# Nanobody substitutions against a Halogranum transcriptional regulator

The target is a DNA-binding protein and putative transcriptional regulator from Halogranum. Its site combines helical surfaces with loops rich in acidic residues.

Target sequence: MTQEPVDDIVDATYCALCKHGYAEMTMQNIADECDKSKAALHYHFDSKQALLETFLDALLDNFEDNIADLDGDDPVERLFHLVEYVLTPPADDDGTPDAEFKTAILELKAQAPYESVYRKRLTAFDEYLCARIETLVADGIDEGLVVAERDPEDVATFIKTYLTGAQTRFVATGAPFEESHRLLVEYIRTELLVDGVNVDVSEVPA

Starting nanobody (VHH): QVQLVETGGGLVQPGGSLRLSCTASGFYMILNTLTWYRQAPGKQRELVAVIRLINGGTNYTDSVRGRFTISRDNTKNMVYLQMNSLKPEDTAVYYCNVYYGSSWGQGTQVTVSS

A model of the two together, with the target as the first chain:
């Protein structure tokens, strides 16, 4: 993994996406955020699309690192932390950078049927998240915390699909992700956990 | 992969102030949310404050809201926790970590006593 030049571009691209969105963002907007000329960026990247591919790779690497080592005493606690991590509470005061970034990601998903390189990277995000959920559910079954009747792959698919829908509703209609999070936690407690298992999920960002 | 080192703890009188520092390093650090946690003797570790490194967005647990301020200095790869109006119940080991990170450093001790 490279660090310093990629970090500058990742920072600049994130900021430019938050300010302009996917459709309106230009190479000049990104150059403005990282104190480089547009020509300097074009030396390394032929297009906005090529730069976004590098950006998505950085996002995936960071995502994988963070969810591989989730805090939690048992697999169910780690599953609750994973769900909260993926839904990410908004920035508390104005919410704008995170909401605007989620909007840009939804725009990229809309392009994925037409842009195989976006589709490849978005598929990698989806597959990694599903695999992580599946593992936590299977470990929960092995530890007697999750009911054995549930297929871990089916549960992972359900939860991933729910998370995707919650993010889309937040962006598209303003539906609060806190409600979607609470309902998913309630589903896990009532449908997946063995009777009598009680796992607290209590964290600062409300 | 992410390396975080806490400093700045110490002994302080009630009503006093301390500033804790967290040095952050690792790949793609800017994409992360950094947190301060604390653990008092015999208690579970609790989250105190968070900062999203890319834009500086913050949040706090209710018991410290208005008294503690989390901030960042991107040019130094530093995150700070300014703790004002300290109370004896703020006595704990304070840890810096990525949000929900499972790897913990040694922390820095804050003791508020007369």
């Amino acid at each position: 993994m490279t660090q310093e030049p990629v970090d500058d571009i990742v920072d600049a691209t994130y900021c430019a996406l938050c300010k302009h969105g996917y459709a309106e963002m230009t190479m000049q907007n990104i150059a403005d955020e990282c104190d480089k000329s547009k020509a300097a960026l074009h030396y390394h990247f032929d297009s906005k699309q090529a730069l976004l591919e590098t950006f998505l790779d950085a996002l995936l690497d960071n995502f994988e690192d963070n969810i591989a080592d989730l805090d939690g005493d048992d697999p169910v606690e780690r599953l609750f932390h994973l769900v909260e991590y993926v839904l990410t509470p908004p920035a508390d005061d104005d919410g704008t950078p995170d909401a605007e970034f989620k909007t840009a990601i939804l725009e990229l998903k809309a392009q994925a049927p037409y842009e195989s390189v976006y589709r490849k990277r978005l598929t990698a995000f989806d597959e990694y998240l599903c695999a992580r959920i599946e593992t936590l559910v299977a470990d929960g079954i092995d530890e007697g915390l999750v009911v054995a009747e549930r297929d871990p792959e089916d549960v992972a698919t359900f939860i991933k699909t729910y998370l995707t829908g919650a993010q889309t509703r937040f962006v598209a209609t303003g539906a609060p992700f806190e409600e979607s999070h609470r309902l998913l936690v309630e589903y896990i407690r009532t449908e997946l956990l063995v009777d009598g298992v009680n796992v607290d999920v209590s964290e600062v960002p409300a | 992969q992410v390396q975080l080192v806490e400093t700045g703890g110490g002994l302080v009188q009630p009503g006093g102030s301390l500033r804790l520092s967290c040095t952050a390093s690792g790949f793609y650090m800017i994409l992360n949310t950094l947190t301060w946690y604390r653990q008092a003797p015999g208690k579970q570790r609790e989250l105190v404050a968070v900062i999203r490194l890319i834009n500086g967005g913050t949040n706090y647990t209710d018991s410290v809201r208005g008294r503690f301020t989390i901030s960042r200095d991107n040019t130094k790869n530093m995150v700070y926790l300014q703790m004002n109006s300290l109370k004896p119940e703020d006595t704990a080991v304070y840890y810096c970590n990525v949000y929900y990170g499972s790897s913990w450093g040694q922390g820095t001790q804050v003791t508020v006593s007369s």

Numbering is sequential along each chain and follows no antibody scheme. Substitutions are always in the binder, and each variant is compared with its parent, the best design so far. All structures and binding effects are computed estimates that still need experimental testing.

## F27N

The variant is predicted to bind far more weakly than the parent. F27, in CDR1, rests against target T2, whereas with the smaller, polar asparagine the complex cannot be modelled reliably. The ring may help seat the loop, although that contact hardly explains so large a loss.

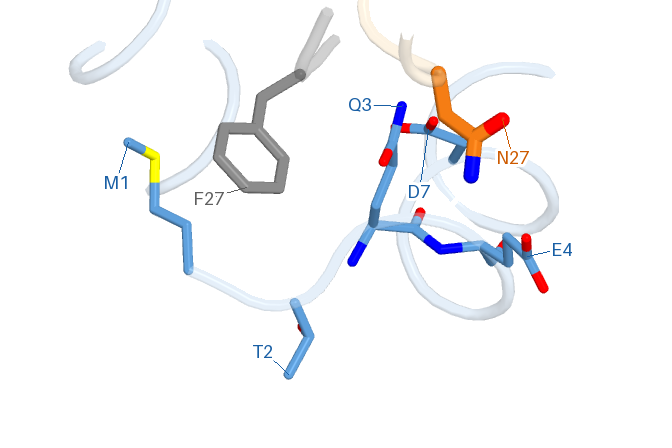
F27N on the parent's pose near target T2, Q3 and E4, with the old side chain gray, the new one orange and target residues blue. Throughout, dashed lines are the polar contacts of just the one model drawn; the text follows the consensus of the predictions, so the two can differ.

## L31Q and I54D

Together, these substitutions are predicted to disfavor binding strongly. In the parent, CDR1 L31 lies against target V10, L59 and N62, and CDR2 I54 against target Y14. The variant's placement is uncertain. Polar groups probably suit this largely hydrophobic patch poorly, but either change could be responsible.

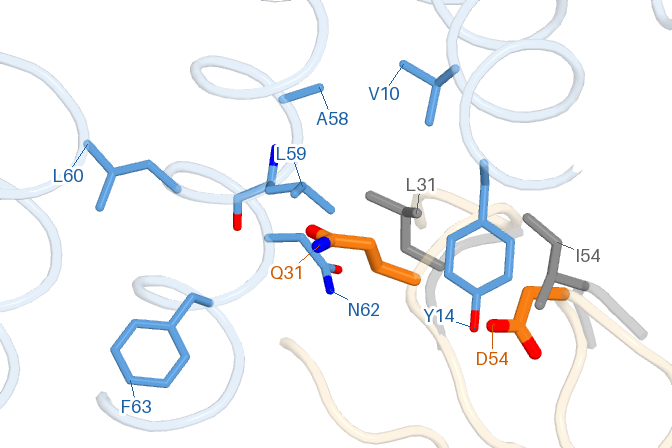
L31Q and I54D on the parent's pose, with target V10, Y14, L59 and N62.

## Y28M and Y100G

Affinity is estimated to be far lower than the parent's, and no dependable pose emerges. CDR1 Y28 originally contacts target A58 and D61. CDR3 Y100 lies against target H81 and E84, hydrogen-bonds to E84 and pairs its backbone with D71. Removing both rings may weaken separate anchors at once.

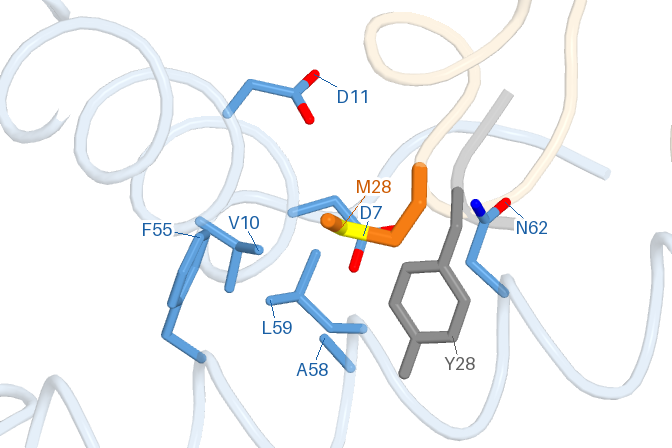
Y28M with target D7, V10, D11 and A58.

## N32Q

This variant likely ranks below the parent as a binder. CDR1 N32 hydrogen-bonds to target N62 and N66, while the glutamine variant has no well-defined pose. Glutamine keeps the amide but adds a methylene, suggesting that these bonds depend on side-chain length.

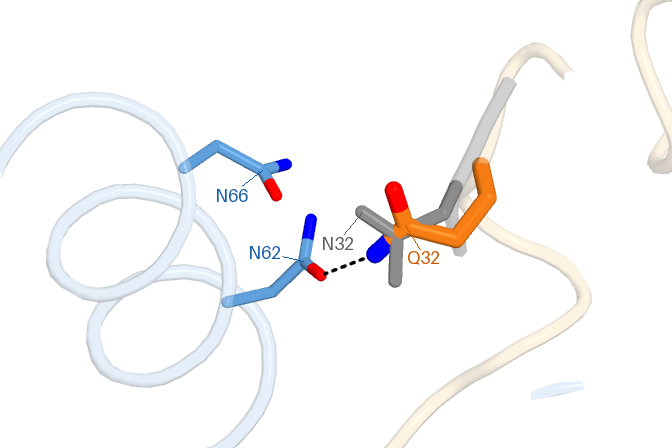
N32Q with target N62 and N66.

## I54G and V98I

This variant is predicted to bind more tightly than the parent. Glycine at CDR2 position 54 only grazes target Y14, and binder I30 now settles against that ring. CDR3 position 98 brushes target N66 both before and after. Removing I54 may make room for I30, though neither substitution is isolated. Both are carried forward.

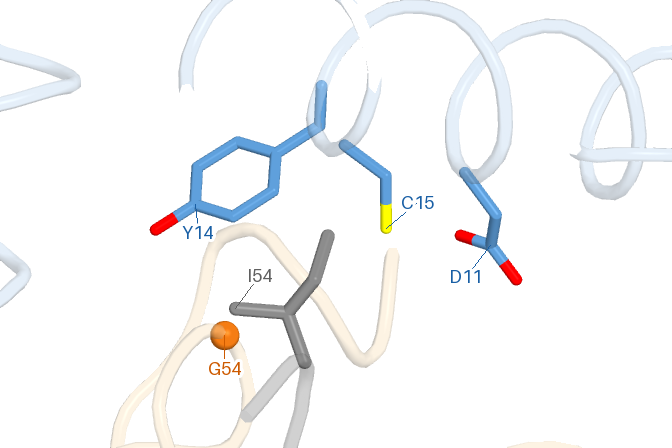
I54G with target D11, Y14 and C15.

## L31W and G54Y

The pair is predicted to disfavor binding strongly, leaving the pose unresolved. In the parent, L31 fits among target V10, Y14, L59 and N62, and G54 lies at the edge of Y14. Large rings probably crowd this region, although their separate effects are unknown.

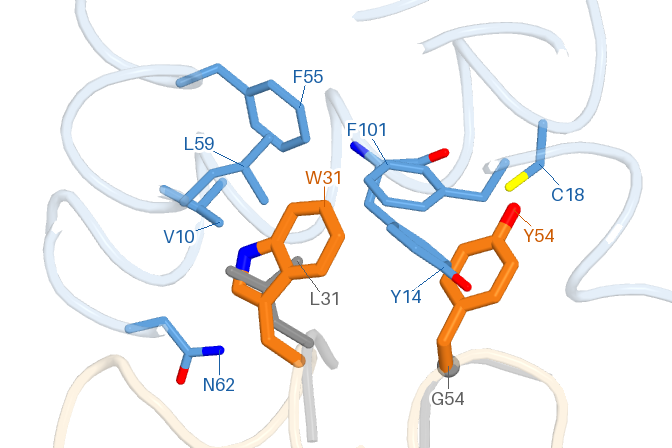
L31W and G54Y on the parent's pose, with target V10, Y14, L59 and N62.

## S102G

Estimated affinity is higher than the parent's. CDR3 S102 contacts target D69 and hydrogen-bonds to its backbone, and glycine makes a backbone-to-backbone bond there. Binder S103 gains hydrogen bonds to D69, and I98 closes on target N66. Losing the side chain plausibly lets CDR3 lie closer to the target loop. S102G is retained.

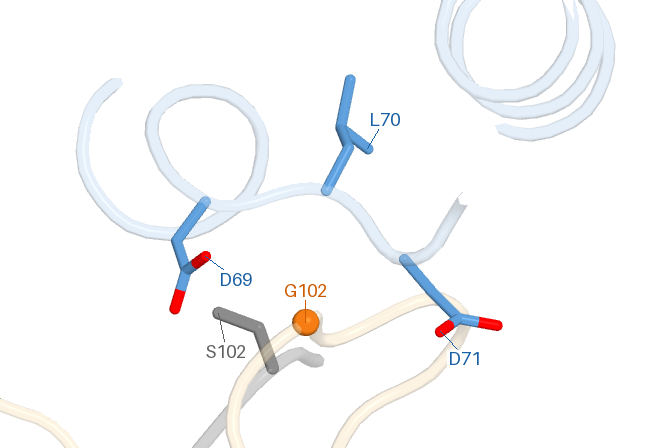
S102G with target D69, L70 and D71.

## L53K

With L53K, the binder likely ranks above the parent. CDR2 L53 has no persistent target contact, whereas lysine forms a salt bridge with target D98. The gain probably comes from bringing a positive charge to this acidic loop. K53 joins the parent.

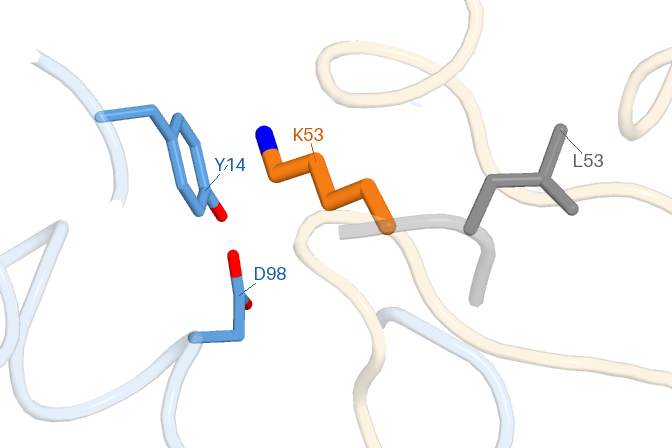
L53K with target Y14 and D98.

## N55D and Y100L

Variant and parent are predicted to bind about equally. In CDR2, neither N55 nor D55 engages the target consistently. L100 keeps the tyrosine's backbone bond to target D71 and its contacts with H81, E84 and Y85, but loses the hydrogen bond to E84. Binder I98 also loosens from target N66. The hydroxyl appears dispensable, unless N55D compensates. The parent is unchanged.

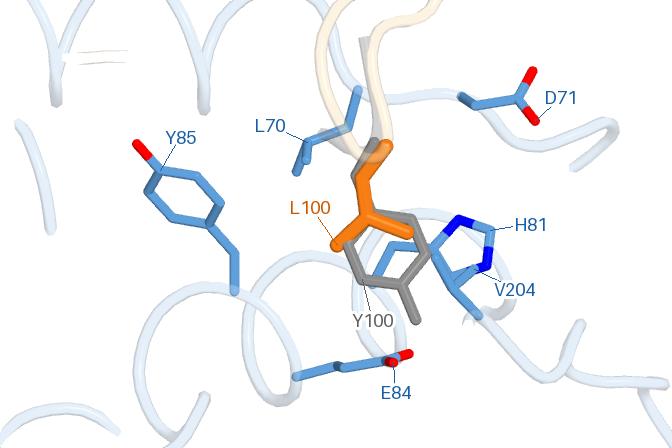
Y100L with target D71, H81, E84 and Y85.

## Y100G

On its own, Y100G is predicted to disfavor binding. The backbone bond to target D71 survives, but the side-chain interactions with H81, E84 and Y85 disappear, as does the contact of binder I98 with target N66. Since leucine appears tolerated, covering this helical surface probably matters more than aromaticity.

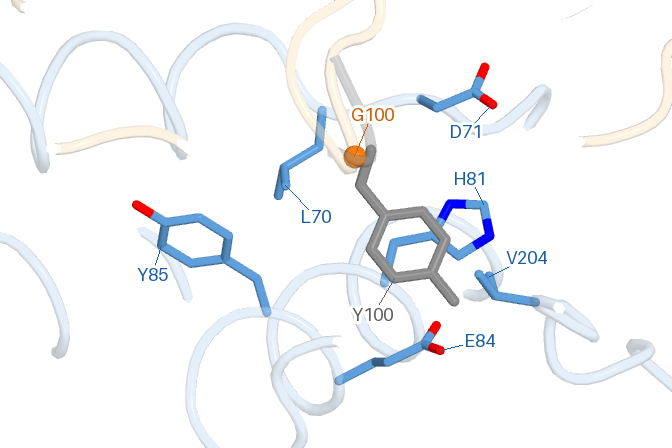
Y100G with target D71, H81, E84 and Y85.

## Y99W

Estimated affinity is close to the parent's. CDR3 Y99 hydrogen-bonds to target E84 and contacts Y85 and P90. Tryptophan gives up that bond but spreads across target E84, Y85, T88, P89, P90 and V204. The broader contact may simply offset the lost bond, and Y99 stays.

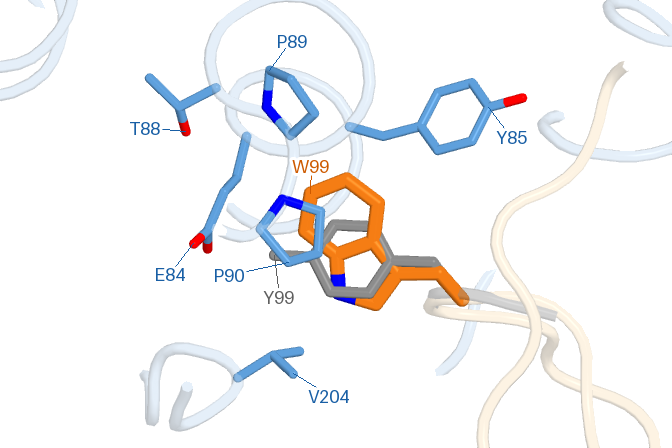
Y99W with target E84, Y85, T88, P89, P90 and V204.

## G102Y

This variant likely ranks far below the parent. Tyrosine leans on target D69 but loses the glycine's backbone bond to it. The backbone bonds from binder Y100 to target D71 and from binder S103 to D69 also vanish, along with the I98 contact. The ring seems to hold CDR3 away from the loop, consistent with the preference for glycine over serine.

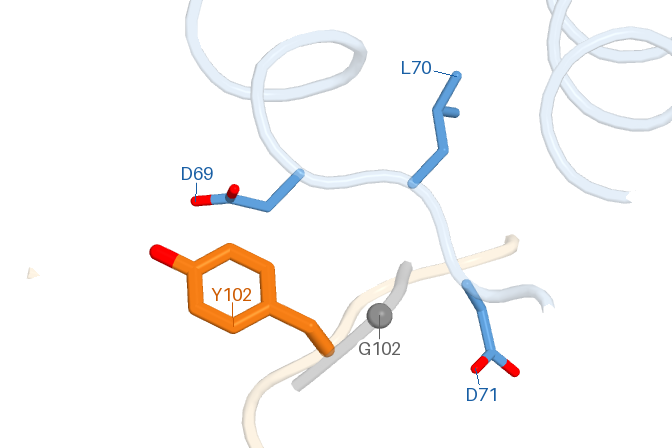
G102Y with target D69, L70 and D71.

## Y28R and Y100L

This variant is predicted to bind more tightly than the parent. Y28 contacts target D7, V10 and A58. Arginine leaves A58 but adds a salt bridge and a hydrogen bond to D7, the latter through the target's backbone. L100 again keeps the tyrosine's contacts without its bond to E84. Elsewhere, hydrogen bonds form from the binder's L31 backbone to target N62 and from W104 to target D71, while I98 loosens from N66.

The earlier neutral pair containing Y100L points toward R28 as the source of the gain, but Y28R is not tested alone. Both substitutions are carried forward.

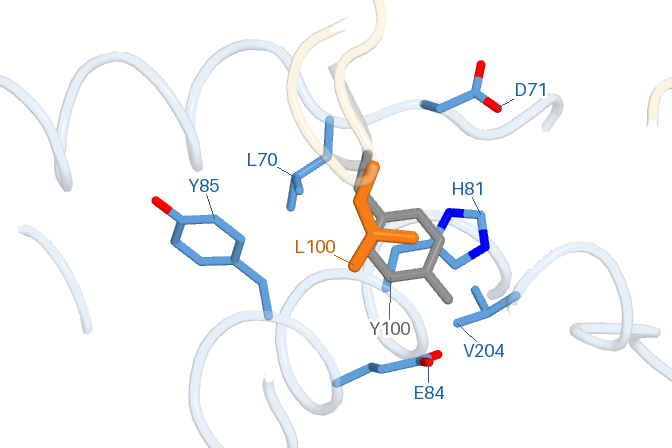
Y100L with target D71, H81, E84 and Y85.

## K53R and L100R

The pair is predicted to be roughly binding-neutral. In this parent, K53 lies against target D98 and F101. Arginine forms a salt bridge with D98 but also approaches the like charge of target K102. R100 keeps target D71 and H81, gains a salt bridge with E84 and a bond to the S202 backbone, and leaves Y85, which binder Y99 now contacts. Gains and costs may cancel, and neither substitution is kept.

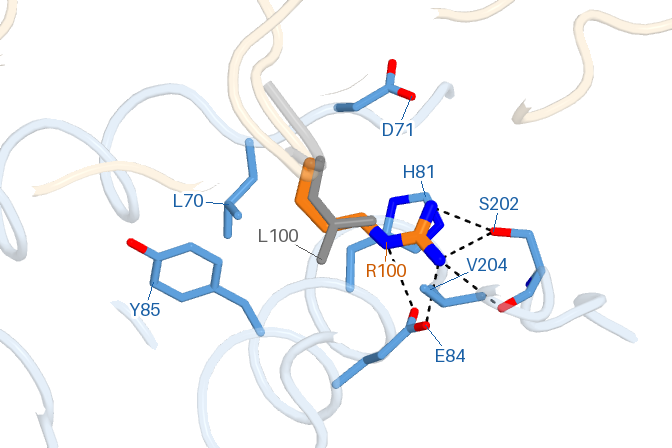
L100R with target D71, H81, E84, Y85 and S202.

## I30N

Affinity is estimated to be far lower than the parent's. CDR1 I30 sits against target D11 and Y14, and the asparagine variant cannot be placed with confidence. An amide of similar size probably cannot replace the hydrophobic contact with the Y14 ring.

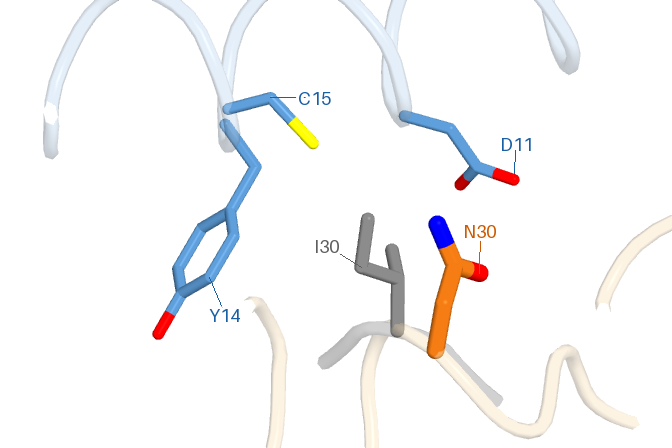
I30N on the parent's pose, with target D11, Y14 and C15.

## R28H and T33A

With these CDR1 substitutions, the binder likely ranks below the parent. Histidine, shorter and mostly uncharged, still touches target D7 and V10 but loses the arginine's polar bonds to D7. Alanine loses the threonine's contact with target P90. The pose shifts: binder Y99 leaves P90 and W104 loses its bond to D71, while L31 reaches V10 and R52 bonds to the P89 backbone. Either substitution could account for the decline.

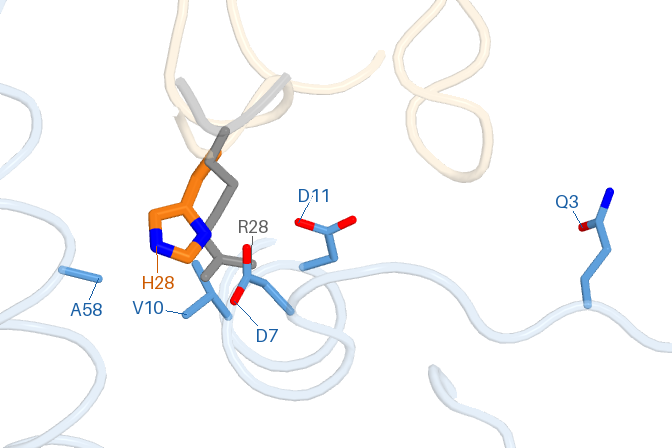
R28H with target D7, V10 and D11.

## Final design

The best design carries Y28R, L53K, I54G, V98I, Y100L and S102G. It is predicted to bind far better than the starting nanobody, and its interface is modelled with confidence.

Final sequence: QVQLVETGGGLVQPGGSLRLSCTASGFRMILNTLTWYRQAPGKQRELVAVIRKGNGGTNYTDSVRGRFTISRDNTKNMVYLQMNSLKPEDTAVYYCNIYLGGSWGQGTQVTVSS

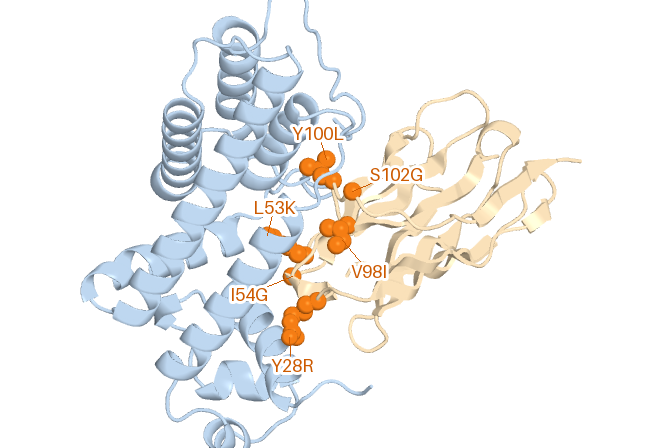
The final complex, with the target pale blue, the binder pale orange and side chains that differ from the start as orange spheres.

## What the predictions favor

In CDR1, the predictions favor hydrophobic side chains of moderate size, with I30 against target Y14 and L31 among target Y14, L59 and N62. They also favor keeping F27 and the short amide of N32, which bonds to target N62 and N66. Neighboring CDR2 position 54 appears best left small, although it is only varied in pairs.

Positive charge appears useful where it meets a target carboxylate, as binder R28 does at D7 and K53 at D98. Binder R52 and R65 also pair with target D92 and D93, but are not varied. Additional salt bridges do not guarantee a predicted gain, as the K53R and L100R variant shows.

In CDR3, the predictions favor glycine at 102, which supports backbone pairing with target D69 and D71. Position 100 needs a substantial side chain over target H81 and E84, and position 99 accepts tyrosine or tryptophan. The substitutions to avoid are asparagine at 27 or 30, a longer amide at 32, glycine at 100 and bulk at 102, along with paired polar or aromatic replacements at 31 and 54.